A nanobody against a SinR family protein

A lysine on a helix, with a loop tryptophan nearby, marked the binding site on the target, a SinR family protein from Bacteria candidate phyla. The sequence used may be one domain of it. Every structure here, and every gain, loss or tie, was a computational estimate rather than a measurement.

Target: MKKTYLISYDLGMPETSTDYAKLISHIKSLGTWATPLKSQWFVVSEKTTSEIRTELQNFIDANDKILVIDVTKDAWATWGIDKAVTSWMKDNI

Starting nanobody: QVQLVESGGGLVQAGGSLRLSCTASGRTSDLDSVAWFRQAPGKEREFLATVFWRNGKAYYMDSVKGRFTISRDKGKNTVYLQMDSLKPEDTAVYYCTATKMYRPGYSYWGQGTQVTVSS

Backbone model:
């Protein structure tokens, strides 16, 4: 029912913009989350990949790129990632 | 660590207003944002609004936009939720939650404050 997603994006807007703040706020509204790398978010949600992608499209423009992928129960390995983030991953992926 | 305490809940008639407070104590220098959730009986917690700690910018879900206003007072380490035009469906326990820079969220929660809106 709940799934864990990786959201990754490539945006033309600066991270100081109001639109970026709205995008980030909406990602955080989906559920519990962690930030493994710049421009990447893990979130837990009952929504589908398509639903999440469609909602996030409201905060980006035609030149921006966004990827949403279901990573529930996938194998993972990390190097240099903050321990708080890898602990979250153990609990949620 | 940060501790959060909500206050300001209570009973109010439909159409009325309440102002909730969420006061943070402990280590507050690395706060990133504070958000309000609510939970009605038998329902999941619902995200309502968030405010960024450093610049005061706010974000609202459509269900409360225009009726609720979130704000913060850094001097008092307090976040407010001003709730206007209250409806019976706003009846819930309201929780504040804080996120810290470079930490997963949502990790820090208050105990909640009850809001009851009578018709």
């Amino acid at each position: 029912m709940k799934k864990t997603y990786l959201i990754s994006y490539d945006l033309g807007m600066p991270e100081t913009s109001t639109d970026y703040a709205k995008l980030i706020s909406h990602i955080k509204s989906l559920g519990t989350w962690a930030t493994p790398l710049k421009s990447q978010w893990f979130v837990v949600s009952e929504k589908t990949t398509s639903e999440i992608r469609t909602e996030l499209q409201n905060f980006i423009d035609a030149n921006d790129k966004i990827l949403v992928i279901d990573v529930t129960k996938d194998a993972w390995a990390t190097w240099g990632i903050d321990k708080a983030v890898t602990s979250w991953m153990k609990d949620n992926i | 660590q940060v501790q959060l305490v909500e206050s300001g809940g209570g009973l109010v008639q439909a159409g009325g207003s309440l102002r909730l407070s969420c006061t943070a104590s402990g280590r507050t220098s690395d706060l990133d944002s504070v958000a309000w959730f609510r939970q009605a009986p038998g329902k999941e917690r619902e995200f309502l609004a968030t405010v960024f700690w450093r610049n005061g910018k706010a974000y609202y879900m459509d269900s409360v936009k225009g009726r609720f206003t979130i704000s913060r007072d850094k001097g008092k380490n307090t976040v407010y939720l001003q709730m206007d035009s209250l409806k019976p469906e706003d009846t819930a326990v309201y929780y504040c939650t804080a996120t810290k820079m470079y930490r997963p969220g949502y990790s820090y929660w208050g105990q909640g404050t009850q809001v009851t809106v009578s018709s």

Numbering is sequential along each chain, not by antibody convention. The starting nanobody was the first lead.

1. T50N and Y59V altered CDR2, where Thr50 grazed the target's Ser25, and Tyr59 lay against its Lys22, Ser25, His26 and Phe59, hydrogen-bonding to His26. Once both swaps were made, the predicted interaction was greatly weakened, and no reliable pose emerged. Valine lacks tyrosine's reach and hydroxyl, a plausible cause, though Asn50 may have contributed.

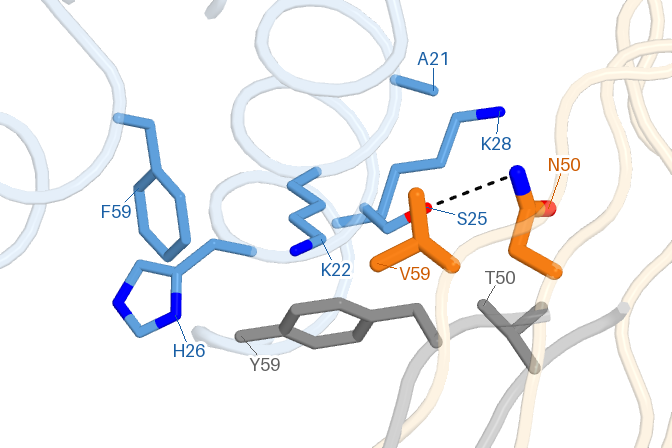
Y59V and T50N near the target's Lys22, Ser25, His26 and Phe59, with old side chains gray, new ones orange and target residues blue. Only one of the repeated predictions is pictured each time, with dashes for its possible hydrogen bonds; the discussion ignores those that don't recur across predictions.

2. D32Y replaced a CDR1 aspartate that formed a salt bridge with the target's Lys28. Predicted affinity fell far below that of the current lead, and the variant could not be placed with confidence. A bulky neutral ring probably could not substitute for a carboxylate beside the lysine.

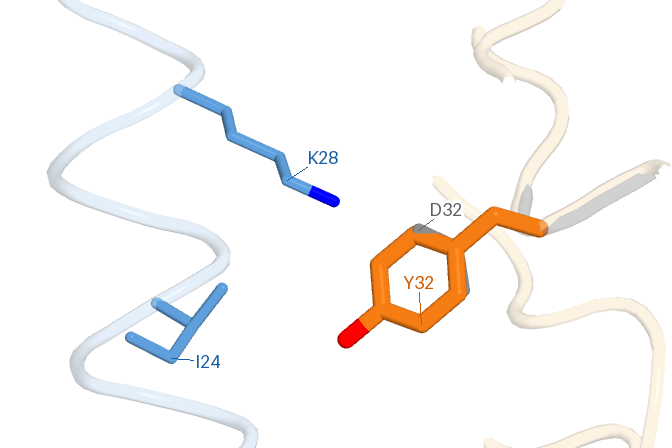
D32Y, overlaid on the earlier pose, with the target's Ile24 and Lys28.

3. Next came R103W in CDR3, where the arginine rested on the target's Ala84. Modelled binding was sharply diminished, leaving no dependable pose. So modest a contact hardly explained the loss, although arginine's charge or flexibility may have mattered.

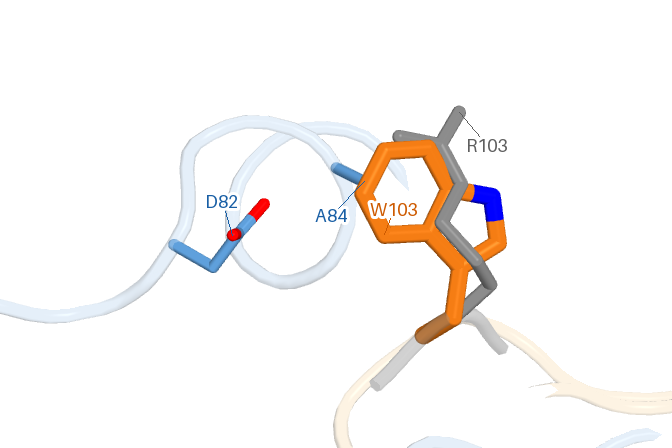
R103W with the target's Asp82 and Ala84.

4. M101Y, R103S and S107N all fell in CDR3. Of the old residues, only Arg103 touched the target consistently, at Ala84. The variant was expected to bind far less avidly than the current lead, and its placement was uncertain. Losing arginine again was a plausible cause, but was not isolated.

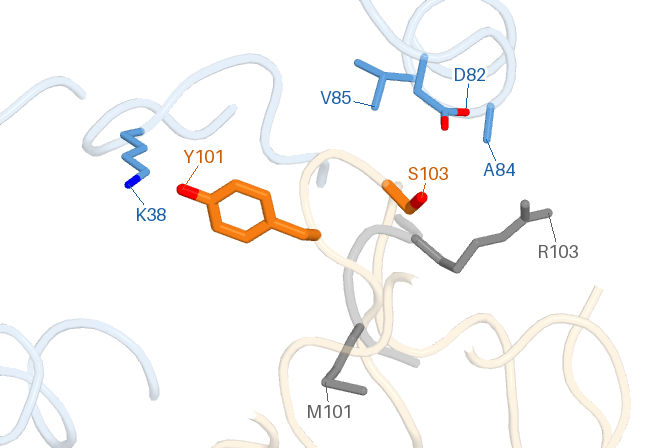
R103S and M101Y with the target's Lys38, Asp82, Ala84 and Val85.

5. F52L shrank a CDR2 ring lying on the target's Ala21, while G105A added a methyl to a CDR3 glycine whose backbone hydrogen-bonded to the target's Thr32 and Trp33. In short, the prediction was worse binding, with no trustworthy pose. Either lost aromatic packing or a disturbed backbone pairing could have been responsible.

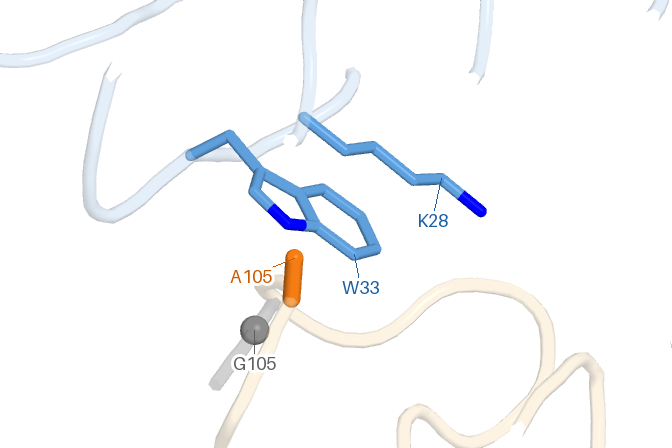
G105A, overlaid on the earlier pose, with the target's Lys28 and Trp33.

6. T99D put an acid in place of a CDR3 threonine that leaned on the target's Trp33. Once it was made, the computed interaction was undermined and the pose became uncertain. In this background, the charge may have cost more to desolvate than it recovered through pairing.

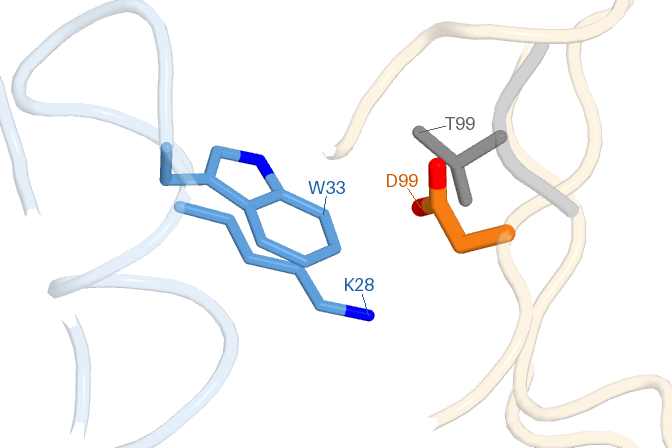
T99D with the target's Lys28 and Trp33.

7. This variant combined K57R, T99D and M101Y. Lys57 in CDR2 brushed the target's Thr16 and Thr18, Thr99 met its Trp33, and Met101 had no lasting contact. Predicted affinity decreased relative to the current lead, without a convincing pose. The added swaps had evidently not rescued Asp99 here.

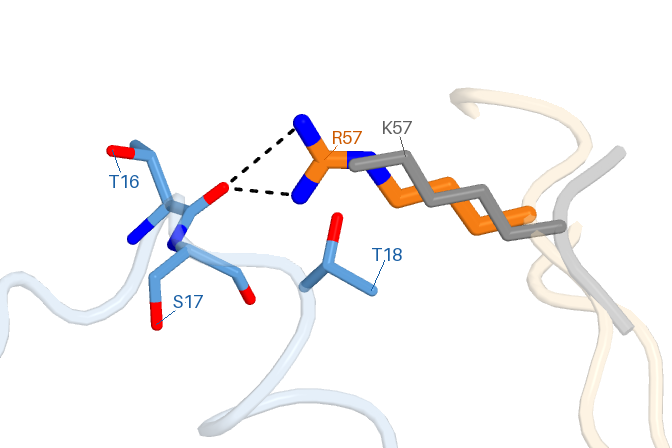
K57R with the target's Thr16, Ser17 and Thr18.

8. D32Y, T99D and Y102H were examined together. The old residues had, respectively, paired with the target's Lys28, rested on its Trp33 and skimmed its Asp82. Modelled binding was greatly diminished, and no pose was reliable. D32Y alone had caused a large drop, so the result said little about His102.

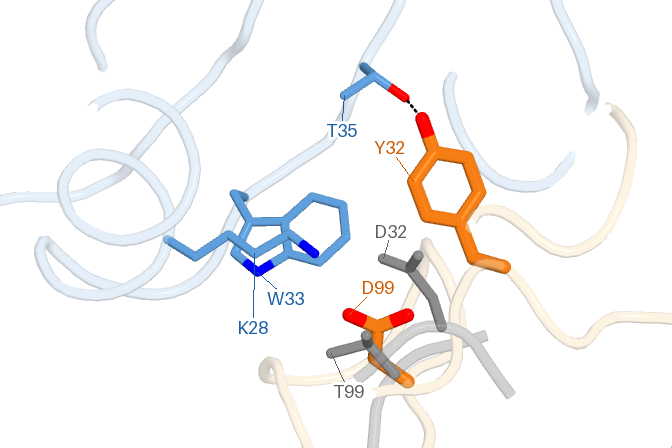
T99D and D32Y with the target's Lys28, Trp33 and Thr35.

9. T50V removed the hydroxyl from a residue grazing the target's Ser25. Y106W enlarged a CDR3 ring that lay against the target's Lys28 and Trp33 and hydrogen-bonded to the Lys28 backbone. The variant was expected to bind more avidly and became the current lead. Val50 still only grazed Ser25. Trp106 kept the hydrogen bond and packing at Lys28, though not the Trp33 contact, and the binder's Ser33 gained a hydrogen bond to Lys28. The fit around the lysine may have improved, but neither swap could be credited alone.

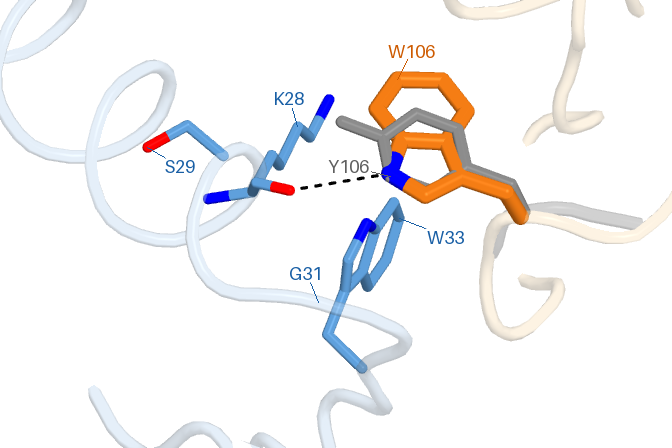
Y106W with the target's Lys28, Ser29, Gly31 and Trp33.

10. K57R was then made by itself, at the lysine that brushed the target's Thr16 and Thr18. The forecast was better binding, and the swap was kept. Arg57 hydrogen-bonded to the backbone of the target's Thr16 and Ser17. Since the charge was unchanged, the gain probably came from the guanidinium group, whose spread of donors suits a loop's exposed carbonyls.

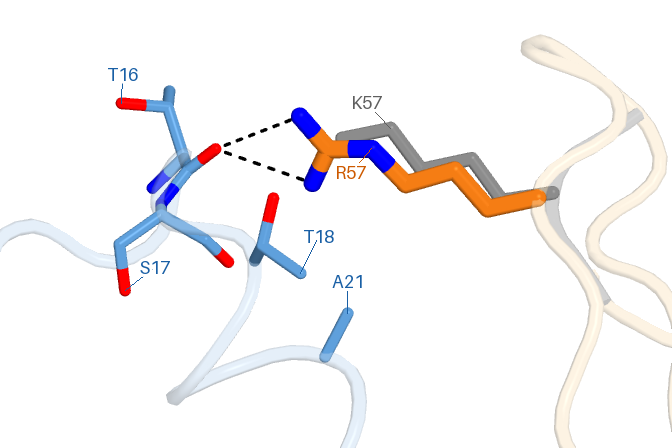
K57R with the target's Thr16, Ser17, Thr18 and Ala21.

11. T99D and M101Y returned, with Thr99 lying on the target's Trp33 and Met101 lacking a regular partner. Once they were made, the predicted interaction was strengthened, and both were carried forward. Asp99 kept the Trp33 contact and formed a salt bridge with the target's Lys28, while Tyr101 found no stable partner. The binder's Val50 settled onto the target's Ser25, and its Phe52 lost contact with Ile24. The salt bridge was the likeliest benefit, though not isolated. This design differed from variant 7 only by T50V and Y106W, suggesting that one or both let the acid pair productively.

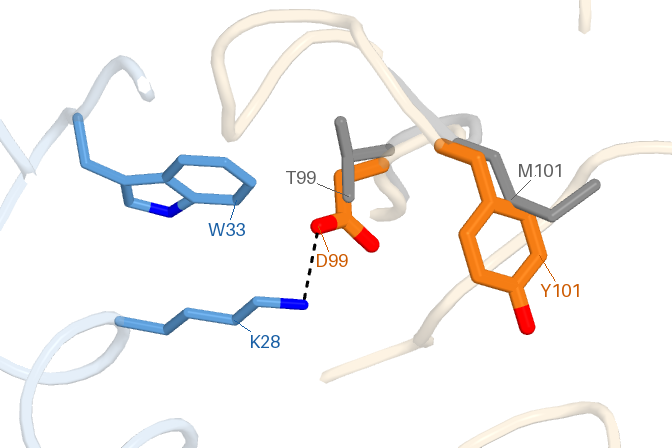
T99D and M101Y with the target's Lys28 and Trp33.

12. N55D, Y102H and G105S came together. Asn55 in CDR2 had no persistent contact, Tyr102 skimmed the target's Asp82, and Gly105 bonded through its backbone to the target's Thr32 and Trp33. Computed affinity increased, making this the current lead. Ser105 kept the backbone pairing with Trp33, nestled against both residues, and hydrogen-bonded to Thr32 and the Trp33 backbone. Asp55 and His102 added no contacts. Phe52 gained packing on the target's Ala21 and Ile24, and Arg57 reached the backbone of its Glu15. Serine's small hydroxyl side chain plausibly suited the loop, but the credit could not be divided.

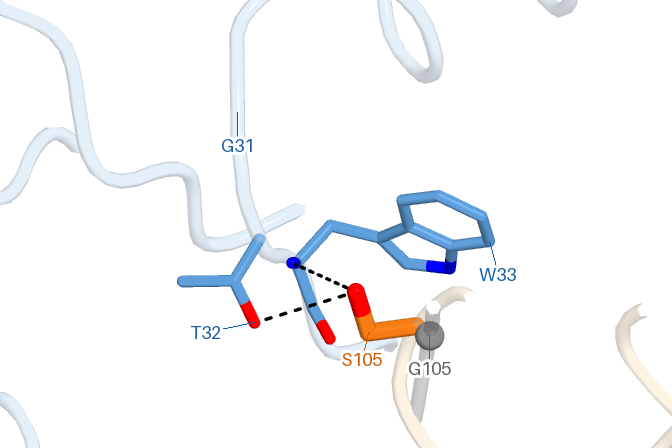
G105S with the target's Gly31, Thr32 and Trp33.

13. Y59N, P104K and S105T were examined next. Tyr59 covered the target's patch around His26, Pro104 sat against its Ala34, Ala84 and Trp88, and Ser105 bonded to its Thr32 and Trp33. Predicted binding was severely diminished, with no credible pose. Losing the ring, placing a charge against a nonpolar patch, or crowding the loop with a branched side chain could each have contributed.

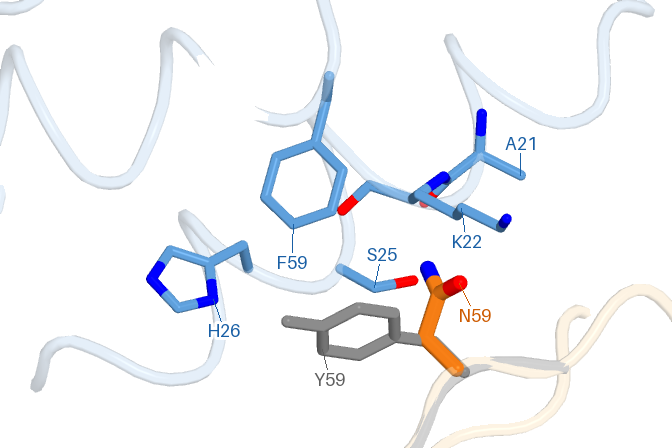
Y59N, overlaid on the earlier pose, with the target's Ala21, Lys22, Ser25, His26 and Phe59.

14. S33G, F52H and R57Y changed a CDR1 serine bonded to the target's Lys28, the ring on its Ala21 and Ile24, and the arginine bonded to its Glu15–Ser17 backbone. The variant was expected to bind far less avidly than the current lead. Gly33 lost its contact, His52 kept Ala21 but traded Ile24 for a hydrogen bond to Ser25, and Tyr57 merely rested on Thr18 and Ala21. Val50 came away from the target's Ser25, and Tyr59 from its Lys22. A new salt bridge from framework Glu44 to the target's Lys2 apparently could not offset these losses.

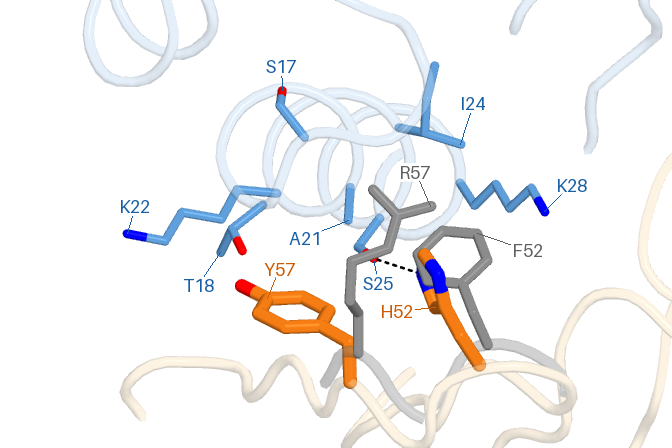
R57Y and F52H with the target's Ser17, Thr18, Ala21, Ile24 and Ser25.

15. D99Y replaced the aspartate that paired with the target's Lys28 and touched its Trp33. The prediction was much worse binding, and no pose could be trusted. Tyrosine could not form the salt bridge, and was probably too large for a place that had held threonine and aspartate.

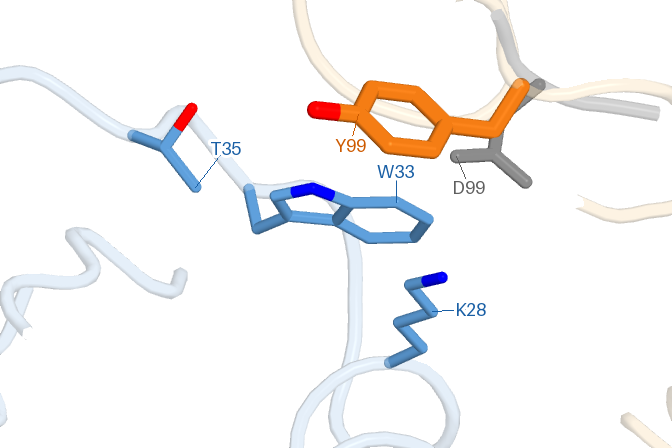
D99Y with the target's Lys28, Trp33 and Thr35.

16. F52I was joined by the reversions S105G and W106Y. Phe52 lay on the target's Ala21 and Ile24, Ser105 bonded to its Thr32 and Trp33, and Trp106 met its Lys28 and Trp33. Once these swaps were made, the modelled interaction was greatly undermined and the pose was uncertain. Ile52 may have packed poorly, and Asp99 may have needed Trp106, but the effects were not separated.

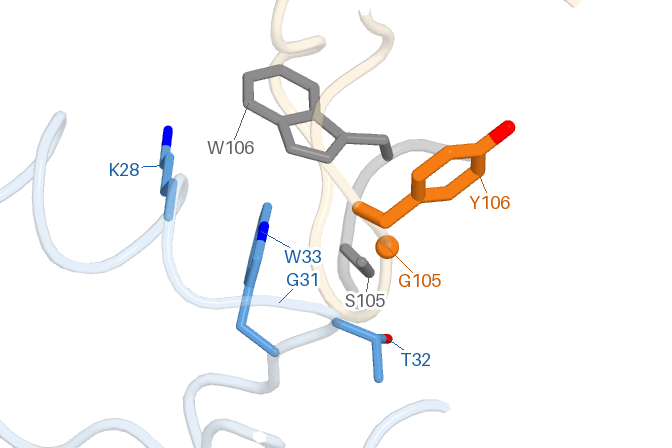
S105G and W106Y, with the target's Lys28, Gly31, Thr32 and Trp33.

17. R57L and D99G removed the arginine bonded to the target's Glu15–Ser17 backbone and the aspartate paired with its Lys28. Predicted affinity decreased relative to the current lead. Leu57 only brushed the target's Thr18 and Ala21, and Gly99 made no lasting contact. Both polar anchors were gone, which probably explained the decline.

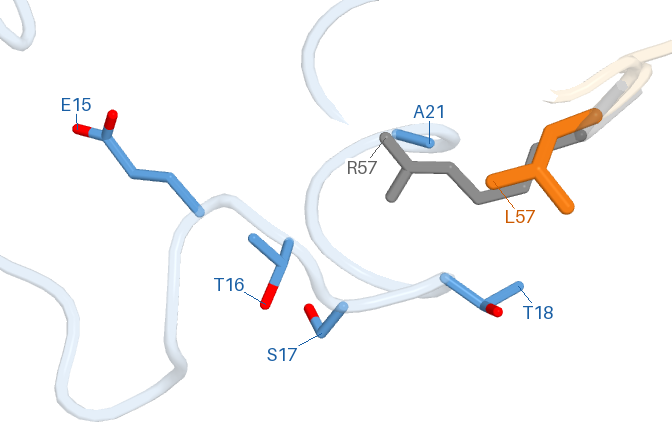
R57L with the target's Glu15, Thr16, Ser17, Thr18 and Ala21.

Variant 12 was the best design overall, carrying T50V, N55D, K57R, T99D, M101Y, Y102H, G105S and Y106W. It had a confidently modelled interface and was predicted to bind far better than the starting nanobody.

Final nanobody: QVQLVESGGGLVQAGGSLRLSCTASGRTSDLDSVAWFRQAPGKEREFLAVVFWRDGRAYYMDSVKGRFTISRDKGKNTVYLQMDSLKPEDTAVYYCTADKYHRPSWSYWGQGTQVTVSS

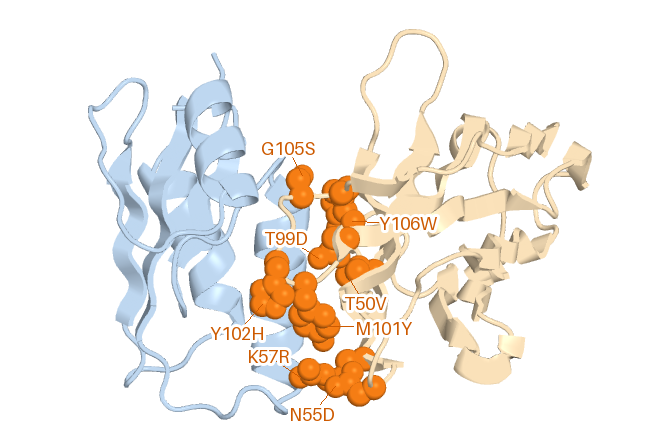
The final complex, with the target pale blue, the binder pale orange and side chains that differ from the start as orange spheres.

The predictions favored a binder that surrounded the target's Lys28, with acids at binder positions 32 and 99, a hydroxyl at 33 and tryptophan at 106. The acid at 99 was favorable only once Val50 and Trp106 were present. Along the same helix, they favored Val50 on the target's Ser25, Phe52 on its Ala21 and Ile24, and Tyr59 by its His26. The target's loops were best served by Arg57 at the Glu15–Ser17 backbone and a small serine at 105 beside Thr32 and Trp33, while Pro104 covered the nonpolar patch around its Trp88. Several of these preferences rested on combined swaps. The predictions disfavored tyrosine in place of either acid, and every variant that gave up Phe52, Arg57, Tyr59 or Arg103 fared worse.